# Designing a nanobody against RelE

The target is the mRNA interferase RelE from Pseudomonadota.

Target sequence: MTIYSLDIPEVVRDELYALDYSVAERFVKKLRKILHNPHVPKNKLRGLPNCYKIKLRDDGIRGVYQVHDQEITVLLIAVCKRDKSAVYETAKDRL

Starting nanobody, numbered sequentially along the chain: QVQLVESGGGLVQPGRSLRLSCAASGYDFARAFIAWYRQAPGKQRELVASIKSDGSTDYADSVKGRFTISRDNGKNTVYLQMNSLKPEDTAVYYCNVLLNEYWGQGTQVTVSS

The two are predicted to dock like this:
Amino acid sequence: MTIYSLDIPEVVRDELYALDYSVAERFVKKLRKILHNPHVPKNKLRGLPNCYKIKLRDDGIRGVYQVHDQEITVLLIAVCKRDKSAVYETAKDRL
Amino acid sequence: QVQLVESGGGLVQPGRSLRLSCAASGYDFARAFIAWYRQAPGKQRELVASIKSDGSTDYADSVKGRFTISRDNGKNTVYLQMNSLKPEDTAVYYCNVLLNEYWGQGTQVTVSS
Repeated sequence: MTIYSLDIPEVVRDELYALDYSVAERFVKKLRKILHNPHVPKNKLRGLPNCYKIKLRDDGIRGVYQVHDQEITVLLIAVCKRDKSAVYETAKDRL
Repeated sequence: QVQLVESGGGLVQPGRSLRLSCAASGYDFARAFIAWYRQAPGKQRELVASIKSDGSTDYADSVKGRFTISRDNGKNTVYLQMNSLKPEDTAVYYCNVLLNEYWGQGTQVTVSS
């Protein structure tokens, strides 16, 4: 059974580290569960290749990740609090 | 590979103090986001205190004013100074860094008459 690796670039790690520890921990825990099956059709983002949204609804956290099937890797692209359109624009800029 | 070794626990009377240490290796300690947790028997592990690389700290309400987290980057060590200990603080104490999935054995703190 294949579990995808998680790649968190430094700029995104800084975004995670700006959150409260408990919030960041919950986000990463949810993301790690996704690594078992990262292609989630209902969360697929139009216009961003192989990108998906992830949310912590109660904490107001939104993220975007990209699935790289050849490398069996999920690349975390952006994490943002509150402004949902900001995280999608940030992801577009980083791709 | 990250290794975290907790120490400094013990049996103490209510009102006394303990200082816990967490020695880290195999990690970029200076940039780490580090936390202390505790787990009492039959309960879920709970966050106690955290410290960012810039030195900013946060605390659970139940320990605020009594516990102090600090870091010594020169020794790759994080500390938890626990003052005015109560029986409710009895637990195994763990440290960890954000993004690390592995836990040390922890250090037992028992506060009892």

All structures and binding outcomes here are predicted by a model; none has been measured.

## The CDR1 and CDR3 loops

The first variant, F33Q/E101L, is expected to be a weaker binder than the starting design. In CDR1, Phe33 lies against target Tyr17, Asp20 and Tyr21, whereas Gln33 packs only on Tyr21 and hydrogen-bonds to the backbone of Tyr17, Leu19 and Tyr21. In CDR3, Leu101 still touches target Arg32 but cannot form Glu101's salt bridge. That loss may matter, though the two changes cannot be separated.

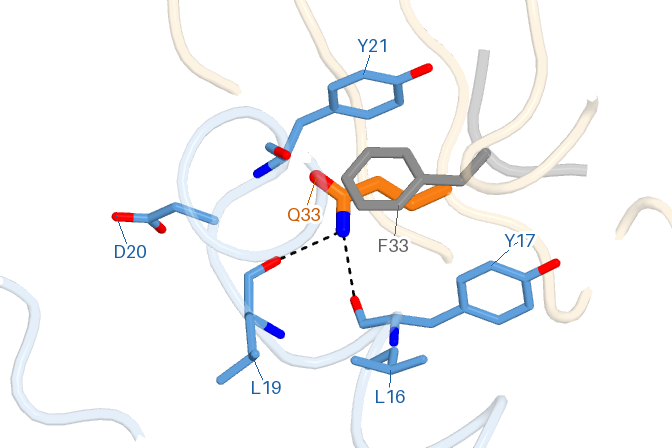
F33Q near target Tyr17, Leu19, Asp20 and Tyr21, with the old side chain gray, the new one orange and target residues blue. Dashes in these pictures mark polar contacts in a single prediction; the discussion ignores those that don't recur across predictions.

With L98I/L99W, predicted binding is much weaker. In the starting CDR3, Leu98 rests on target Tyr17, Tyr21, Ala24 and Glu25, and Leu99 on Ile8, Arg13 and Val28. Isoleucine branches closer to the backbone and tryptophan is far larger, so either could spoil the fit. The model cannot place this variant reliably.

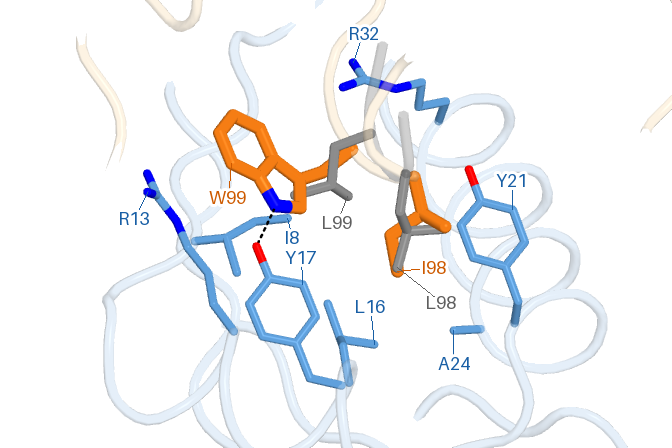
L98I/L99W with target Ile8, Arg13, Tyr17, Tyr21 and Ala24.

For R31K/L98Y, the predicted effect is negative. Arg31 in CDR1 forms salt bridges with target Glu10 and Asp14; lysine keeps the charge but lacks arginine's broad hydrogen-bonding tip. Tyr98 brings a ring and a hydroxyl to a largely nonpolar contact. With the binding geometry uncertain, neither explanation can be checked.

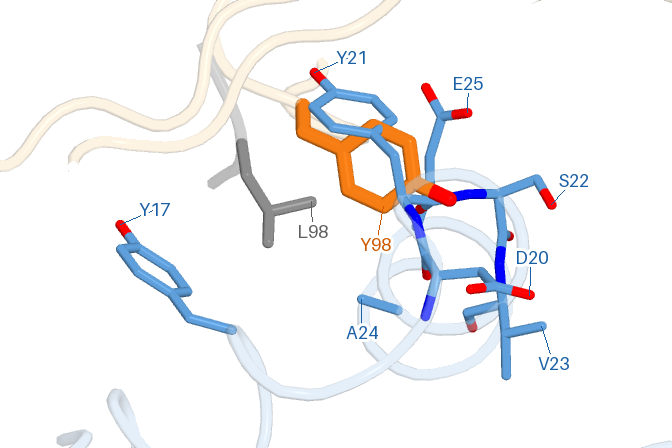
L98Y laid onto the earlier design's pose, near target Tyr17, Tyr21, Ala24 and Glu25.

## The surface around target Tyr17

K52Y/V97S is expected to be a much weaker binder. Lys52 in CDR2 donates hydrogen bonds to the backbone of target Tyr17 and Ala18, which a rigid tyrosine may struggle to reproduce. Val97 in CDR3 only grazes target Tyr21, so serine there might act through the nanobody's own structure. No dependable pose emerges.

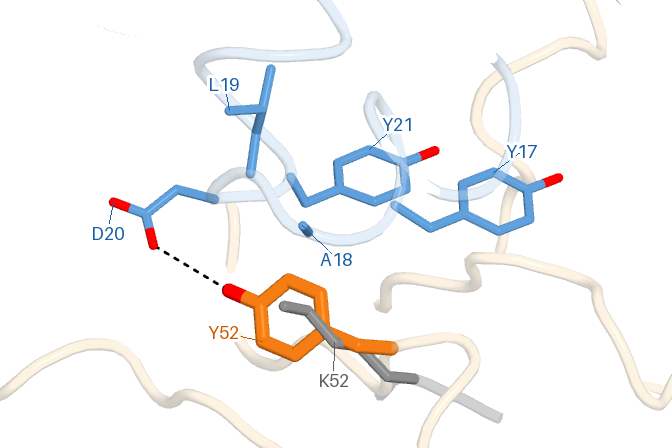
K52Y beside target Tyr17, Ala18 and Leu19.

Predicted binding is weaker for I34T/L98D. Ile34 in CDR1 has little contact with the target, but Asp98 replaces a well-packed leucine with a negative charge near target Glu25. Repulsion and the cost of burying a charge are plausible causes, although the variant's position on the target is unresolved.

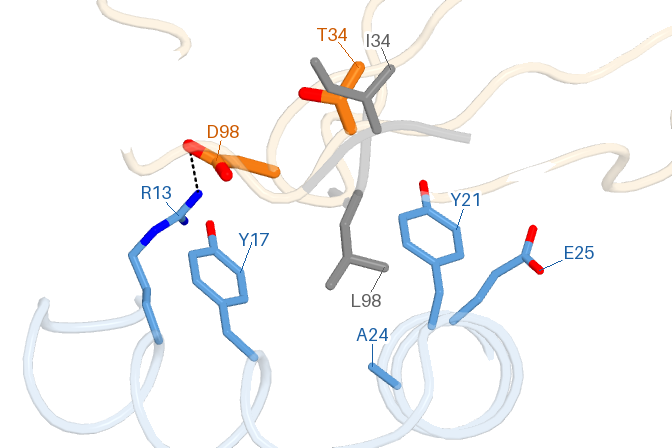
I34T/L98D with target Tyr17, Tyr21, Ala24 and Glu25.

K52R/L99I also has a negative predicted effect. Arg52 still hydrogen-bonds to the target backbone, now at Tyr17 and Leu19. Ile99 keeps Leu99's packing on target Arg13 and backbone hydrogen bond to Arg32, but loses Ile8 and Val28. This suggests that shape matters at position 99, even between isomers.

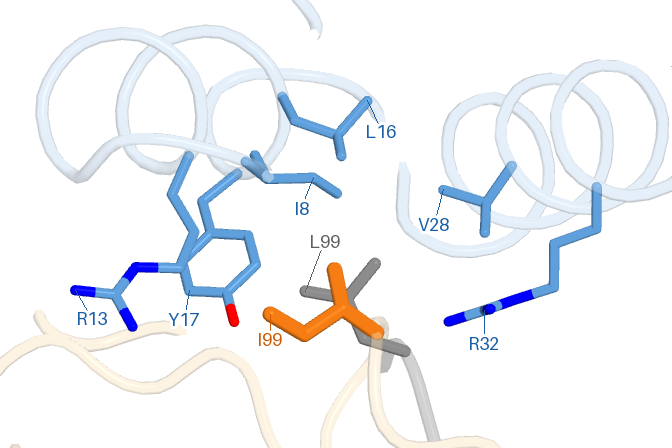
L99I among target Ile8, Arg13, Val28 and Arg32.

R31L/L98F makes predicted binding much weaker, and its pose is too uncertain to interpret. Leu31 cannot pair with target Glu10 and Asp14 as arginine does, while Phe98 enlarges a side chain but keeps it hydrophobic. Losing the salt bridges is one possible cause. The starting design remains the best design so far.

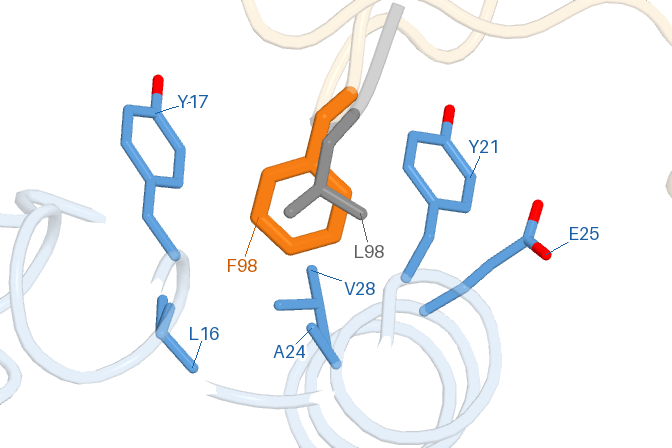
L98F near target Tyr17, Tyr21, Ala24 and Glu25.

## CDR1, CDR2 and the target backbone

F33Q/I34M is expected to be a stronger binder and becomes the best design so far. Gln33 again trades some of phenylalanine's packing for hydrogen bonds to the backbone of target Tyr17, Leu19 and Tyr21. Met34, like isoleucine, only brushes Tyr21. Binder Ala32 and Leu99 gain contact with target Tyr17 and Leu16 respectively, while some packing on Ser22 and Glu25 is lost. Gln33 makes the same contacts in the first variant, so its partner change appears to matter.

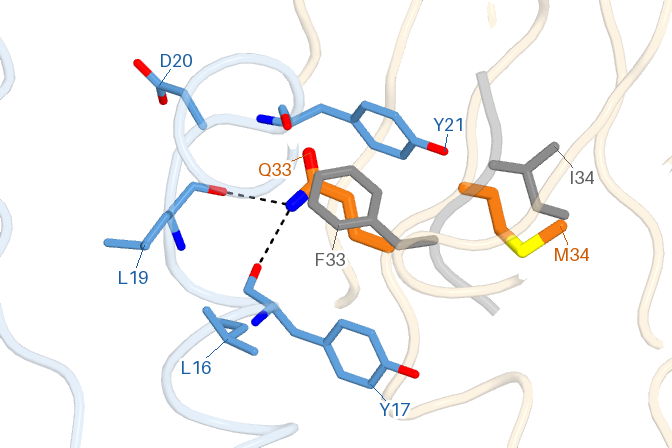
F33Q/I34M with target Leu16, Tyr17, Leu19 and Tyr21.

On this new background, K52V/L99V has a strongly negative predicted effect. Val52 has no side-chain donor to replace Lys52's hydrogen bond to the backbone of target Ala18. Val99 may be too short to span target Arg13, Leu16 and Val28 as leucine does. Both readings are tentative because the model finds no convincing placement.

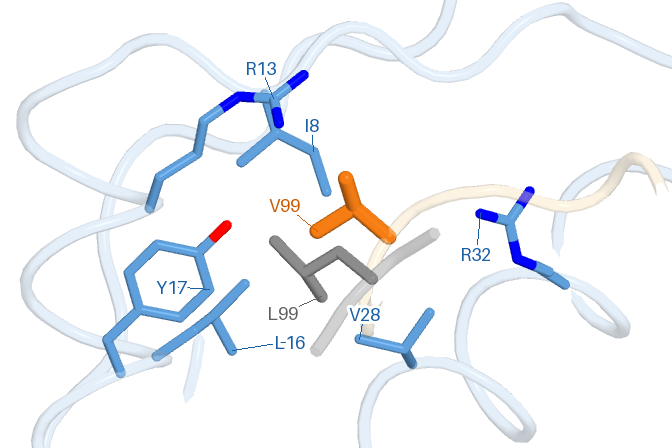
L99V near target Arg13, Leu16 and Val28.

Q33A/M34V is expected to bind more weakly. Ala33 touches target Tyr17 and Tyr21 but gives up glutamine's hydrogen bonds, and Val34 stays at the margin of the interface. New contacts, including a hydrogen bond from binder Tyr27 to target Tyr17, apparently do not compensate. Either the lost glutamine or an indirect effect at position 34 could be responsible.

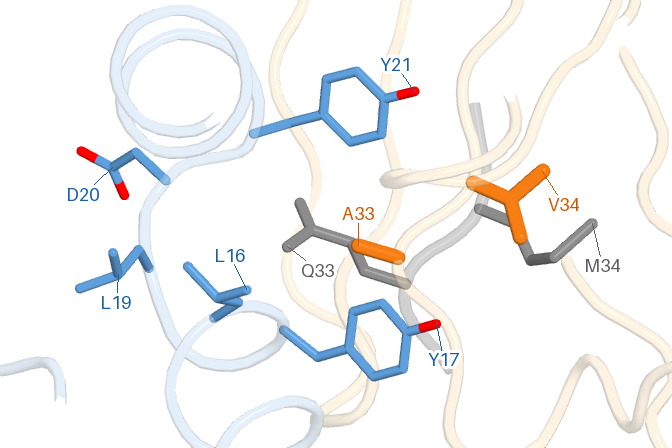
Q33A/M34V with target Tyr17, Leu19 and Tyr21.

## CDR3 and the helix carrying target Arg32

For N100P/E101L, predicted binding is stronger, and both changes are carried into the best design so far. Leu101 gives up the salt bridge to target Arg32 but packs along Val28, Lys29 and Arg32, and its backbone hydrogen-bonds to Arg32. Lysine and arginine have long hydrocarbon stems that can suit a leucine. Binder Asn96 gains hydrogen bonds to target Tyr21, while Arg31 loses target Asp14 and Gln33 loses Leu19.

Neither Asn100 nor Pro100 holds a steady target contact, but proline may shape the loop. That could explain why Leu101 reaches more of the helix here than in the first variant.

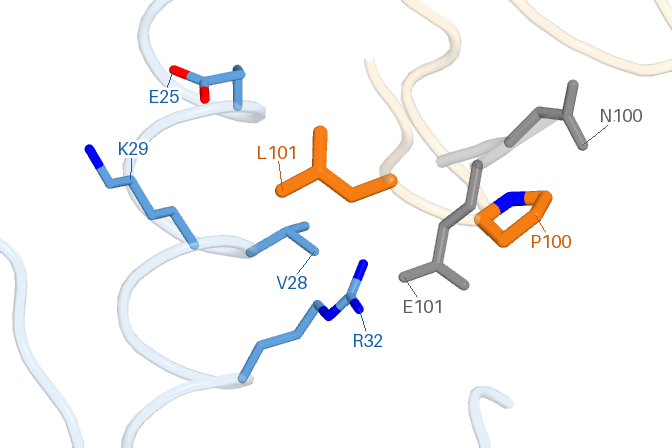
N100P/E101L beside target Val28, Lys29 and Arg32.

The predicted effect of Q33Y/L101E is negative. Tyr33 keeps the packing on target Tyr17 and Tyr21 but loses glutamine's hydrogen bond to the Tyr17 backbone. The restored Glu101 does not recover its salt bridge: it loses target Lys29 and sits near the like-charged Glu25. The same residue can meet different surroundings once its neighbours change.

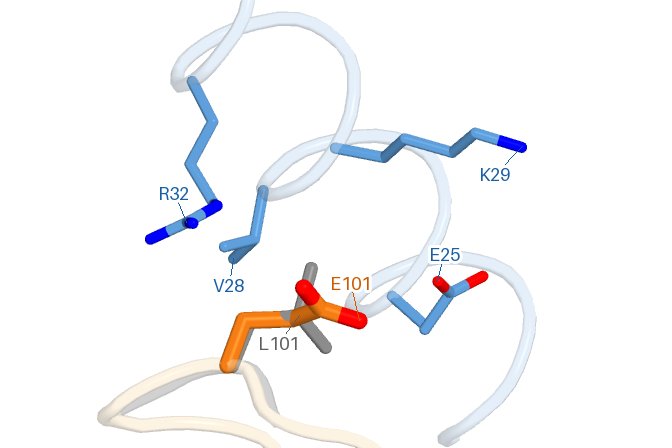
L101E with target Glu25, Val28, Lys29 and Arg32.

A35V/L99I is expected to be a far weaker binder. Val35 in CDR1 touches target Tyr21 as alanine does, but binder Ser50 loses its packing on that residue and Asn96 its backbone hydrogen bond, perhaps through crowding. Ile99 gains target Ile8 and, as before, loses Val28. These modest shifts do not fully explain so large a drop.

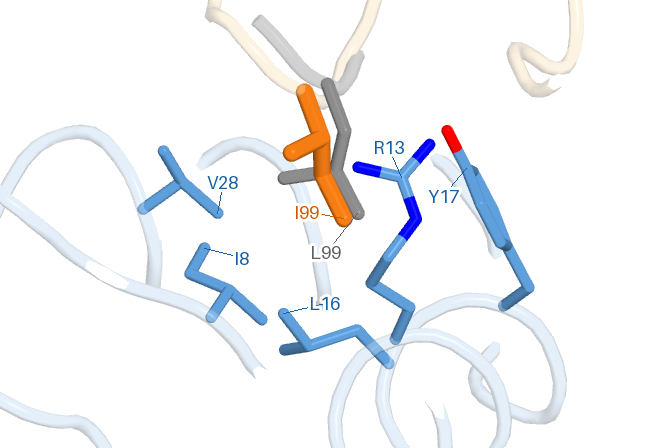
L99I among target Ile8, Arg13, Leu16, Tyr17 and Val28.

Predicted binding is much weaker with R31Y/L101R. Tyr31 cannot keep the salt bridge to target Glu10, and Arg101 puts a positive charge where leucine lies against target Lys29 and Arg32. Both look electrostatically unfavorable, but there is no trustworthy pose to confirm it.

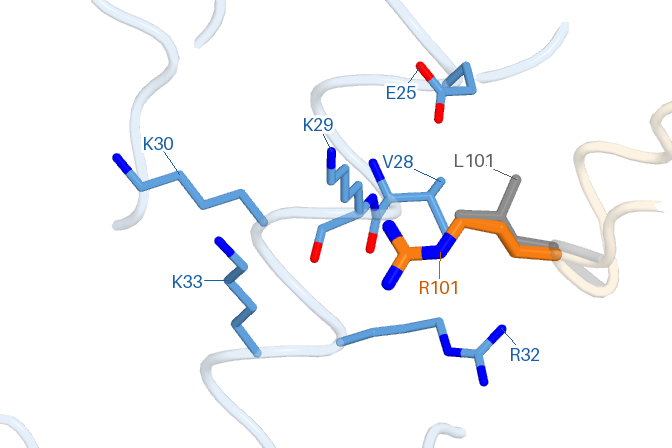
L101R laid onto the earlier design's pose, near target Val28, Lys29 and Arg32.

## Around target Tyr21 and Glu25

Q33R/L98F leaves predicted binding about the same and is not carried forward. Arg33 retains glutamine's contacts and adds a hydrogen bond to the backbone of target Leu19. Phe98 covers the same target residues as leucine, though its backbone hydrogen bond to Tyr21 disappears, as does binder Leu99's contact with target Val28. Gains and losses may cancel. Position 98 can evidently hold a ring here, so bulk alone is an unlikely explanation for the earlier results.

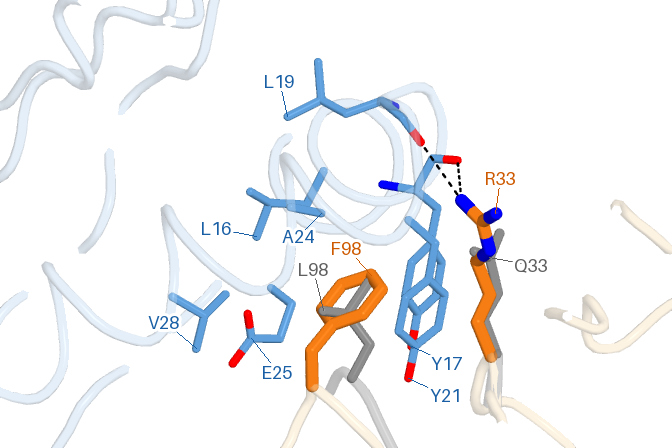
Q33R/L98F with target Tyr17, Leu19, Tyr21, Ala24 and Glu25.

S50L/L101I has a large negative predicted effect. Leu50 in CDR2 touches target Tyr21 as serine does, while framework Leu47 loses that contact. Ile101 keeps all of leucine's partners and adds target Glu25. Crowding at position 50 is conceivable, but the contacts offer little explanation.

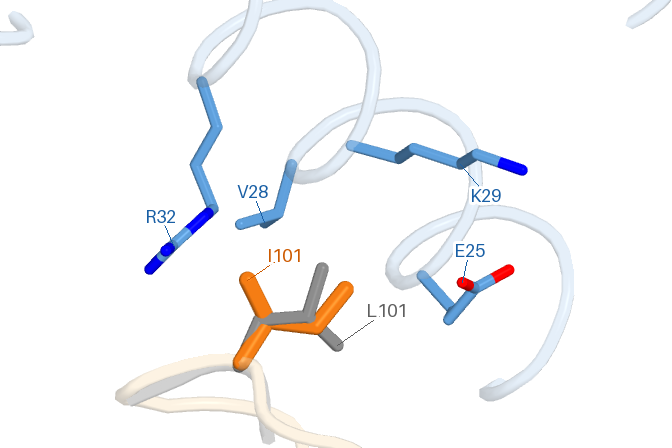
L101I beside target Glu25, Val28, Lys29 and Arg32.

With A35F/N96L, the nanobody is expected to be a much weaker binder. Both binder positions face target Tyr21. Phenylalanine needs far more room than Ala35, and leucine cannot supply Asn96's side-chain hydrogen bond. The model does not settle on a pose, so these causes remain inferences.

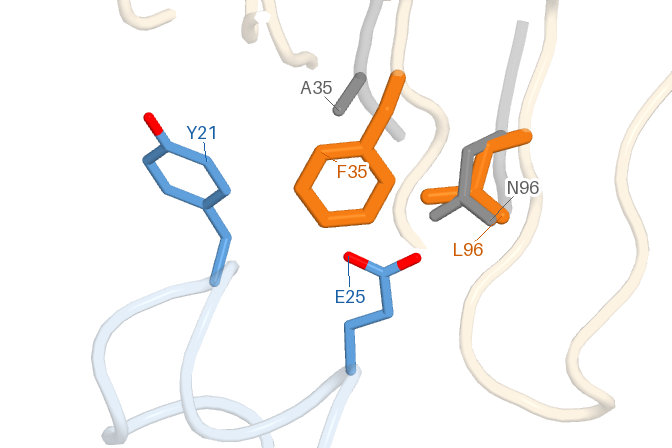
A35F/N96L near target Tyr21 and Glu25.

Q33M/L98K makes predicted binding far weaker, again without a credible placement. Met33 lacks glutamine's donor for the backbone of target Tyr17. Lys98 might seem a partner for target Glu25, but it also brings a charge to the nonpolar surface of Tyr17, Tyr21 and Ala24, which may be costly.

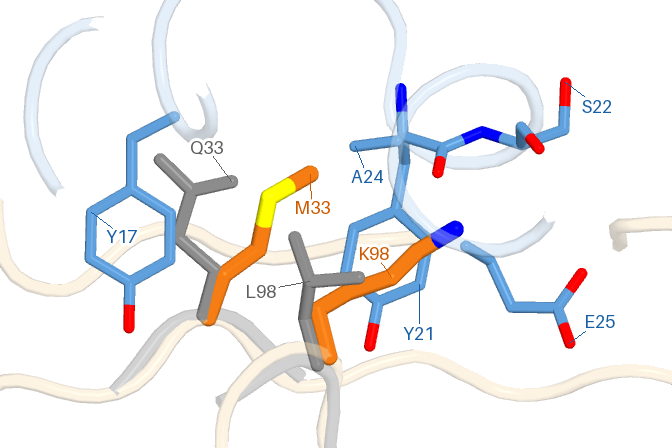
Q33M/L98K laid onto the earlier design's pose, with target Tyr17, Tyr21, Ala24 and Glu25.

## What RelE wants from a binder

The best design overall carries F33Q/I34M/N100P/E101L. Its modelled interface is confident, and its predicted binding is much stronger than the starting design's.

Final sequence: QVQLVESGGGLVQPGRSLRLSCAASGYDFARAQMAWYRQAPGKQRELVASIKSDGSTDYADSVKGRFTISRDNGKNTVYLQMNSLKPEDTAVYYCNVLLPLYWGQGTQVTVSS

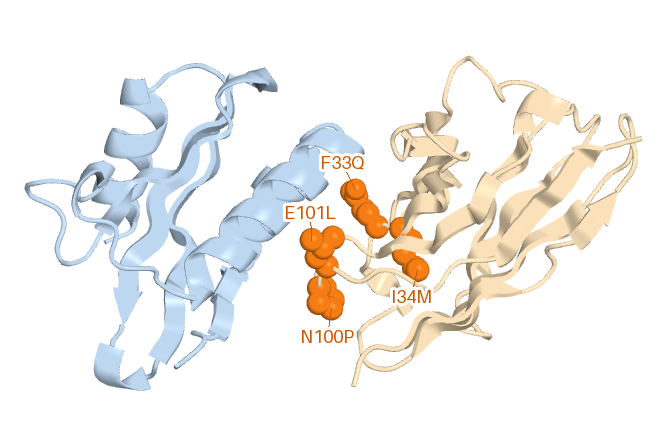
The final complex, with the target pale blue, the binder pale orange and side chains that differ from the start shown as orange spheres.

Since every variant pairs two changes, the preferences at single positions are inferred. The predictions favor a binder that surrounds target Tyr21, using small Ala35 and Ser50, framework Tyr37 and Leu47, and a hydrogen-bonding Asn96. They also favor leucines along the target's helices: Leu98 on Tyr17, Tyr21, Ala24 and Glu25, Leu99 on Arg13, Leu16, Tyr17 and Val28, and Leu101 on Val28, Lys29 and Arg32. Pro100 and Met34 accompany the predicted gains and may help indirectly.

Among the binder's polar residues, the predictions favor Arg31 opposite target Glu10, Lys52 left in place, and glutamine, or possibly arginine, at 33 to hydrogen-bond to the target backbone. They argue against larger side chains at 35 and 50, charge at 98, and replacing Leu99. Once Pro100 is present, they also disfavor either charge at 101, where leucine fares best.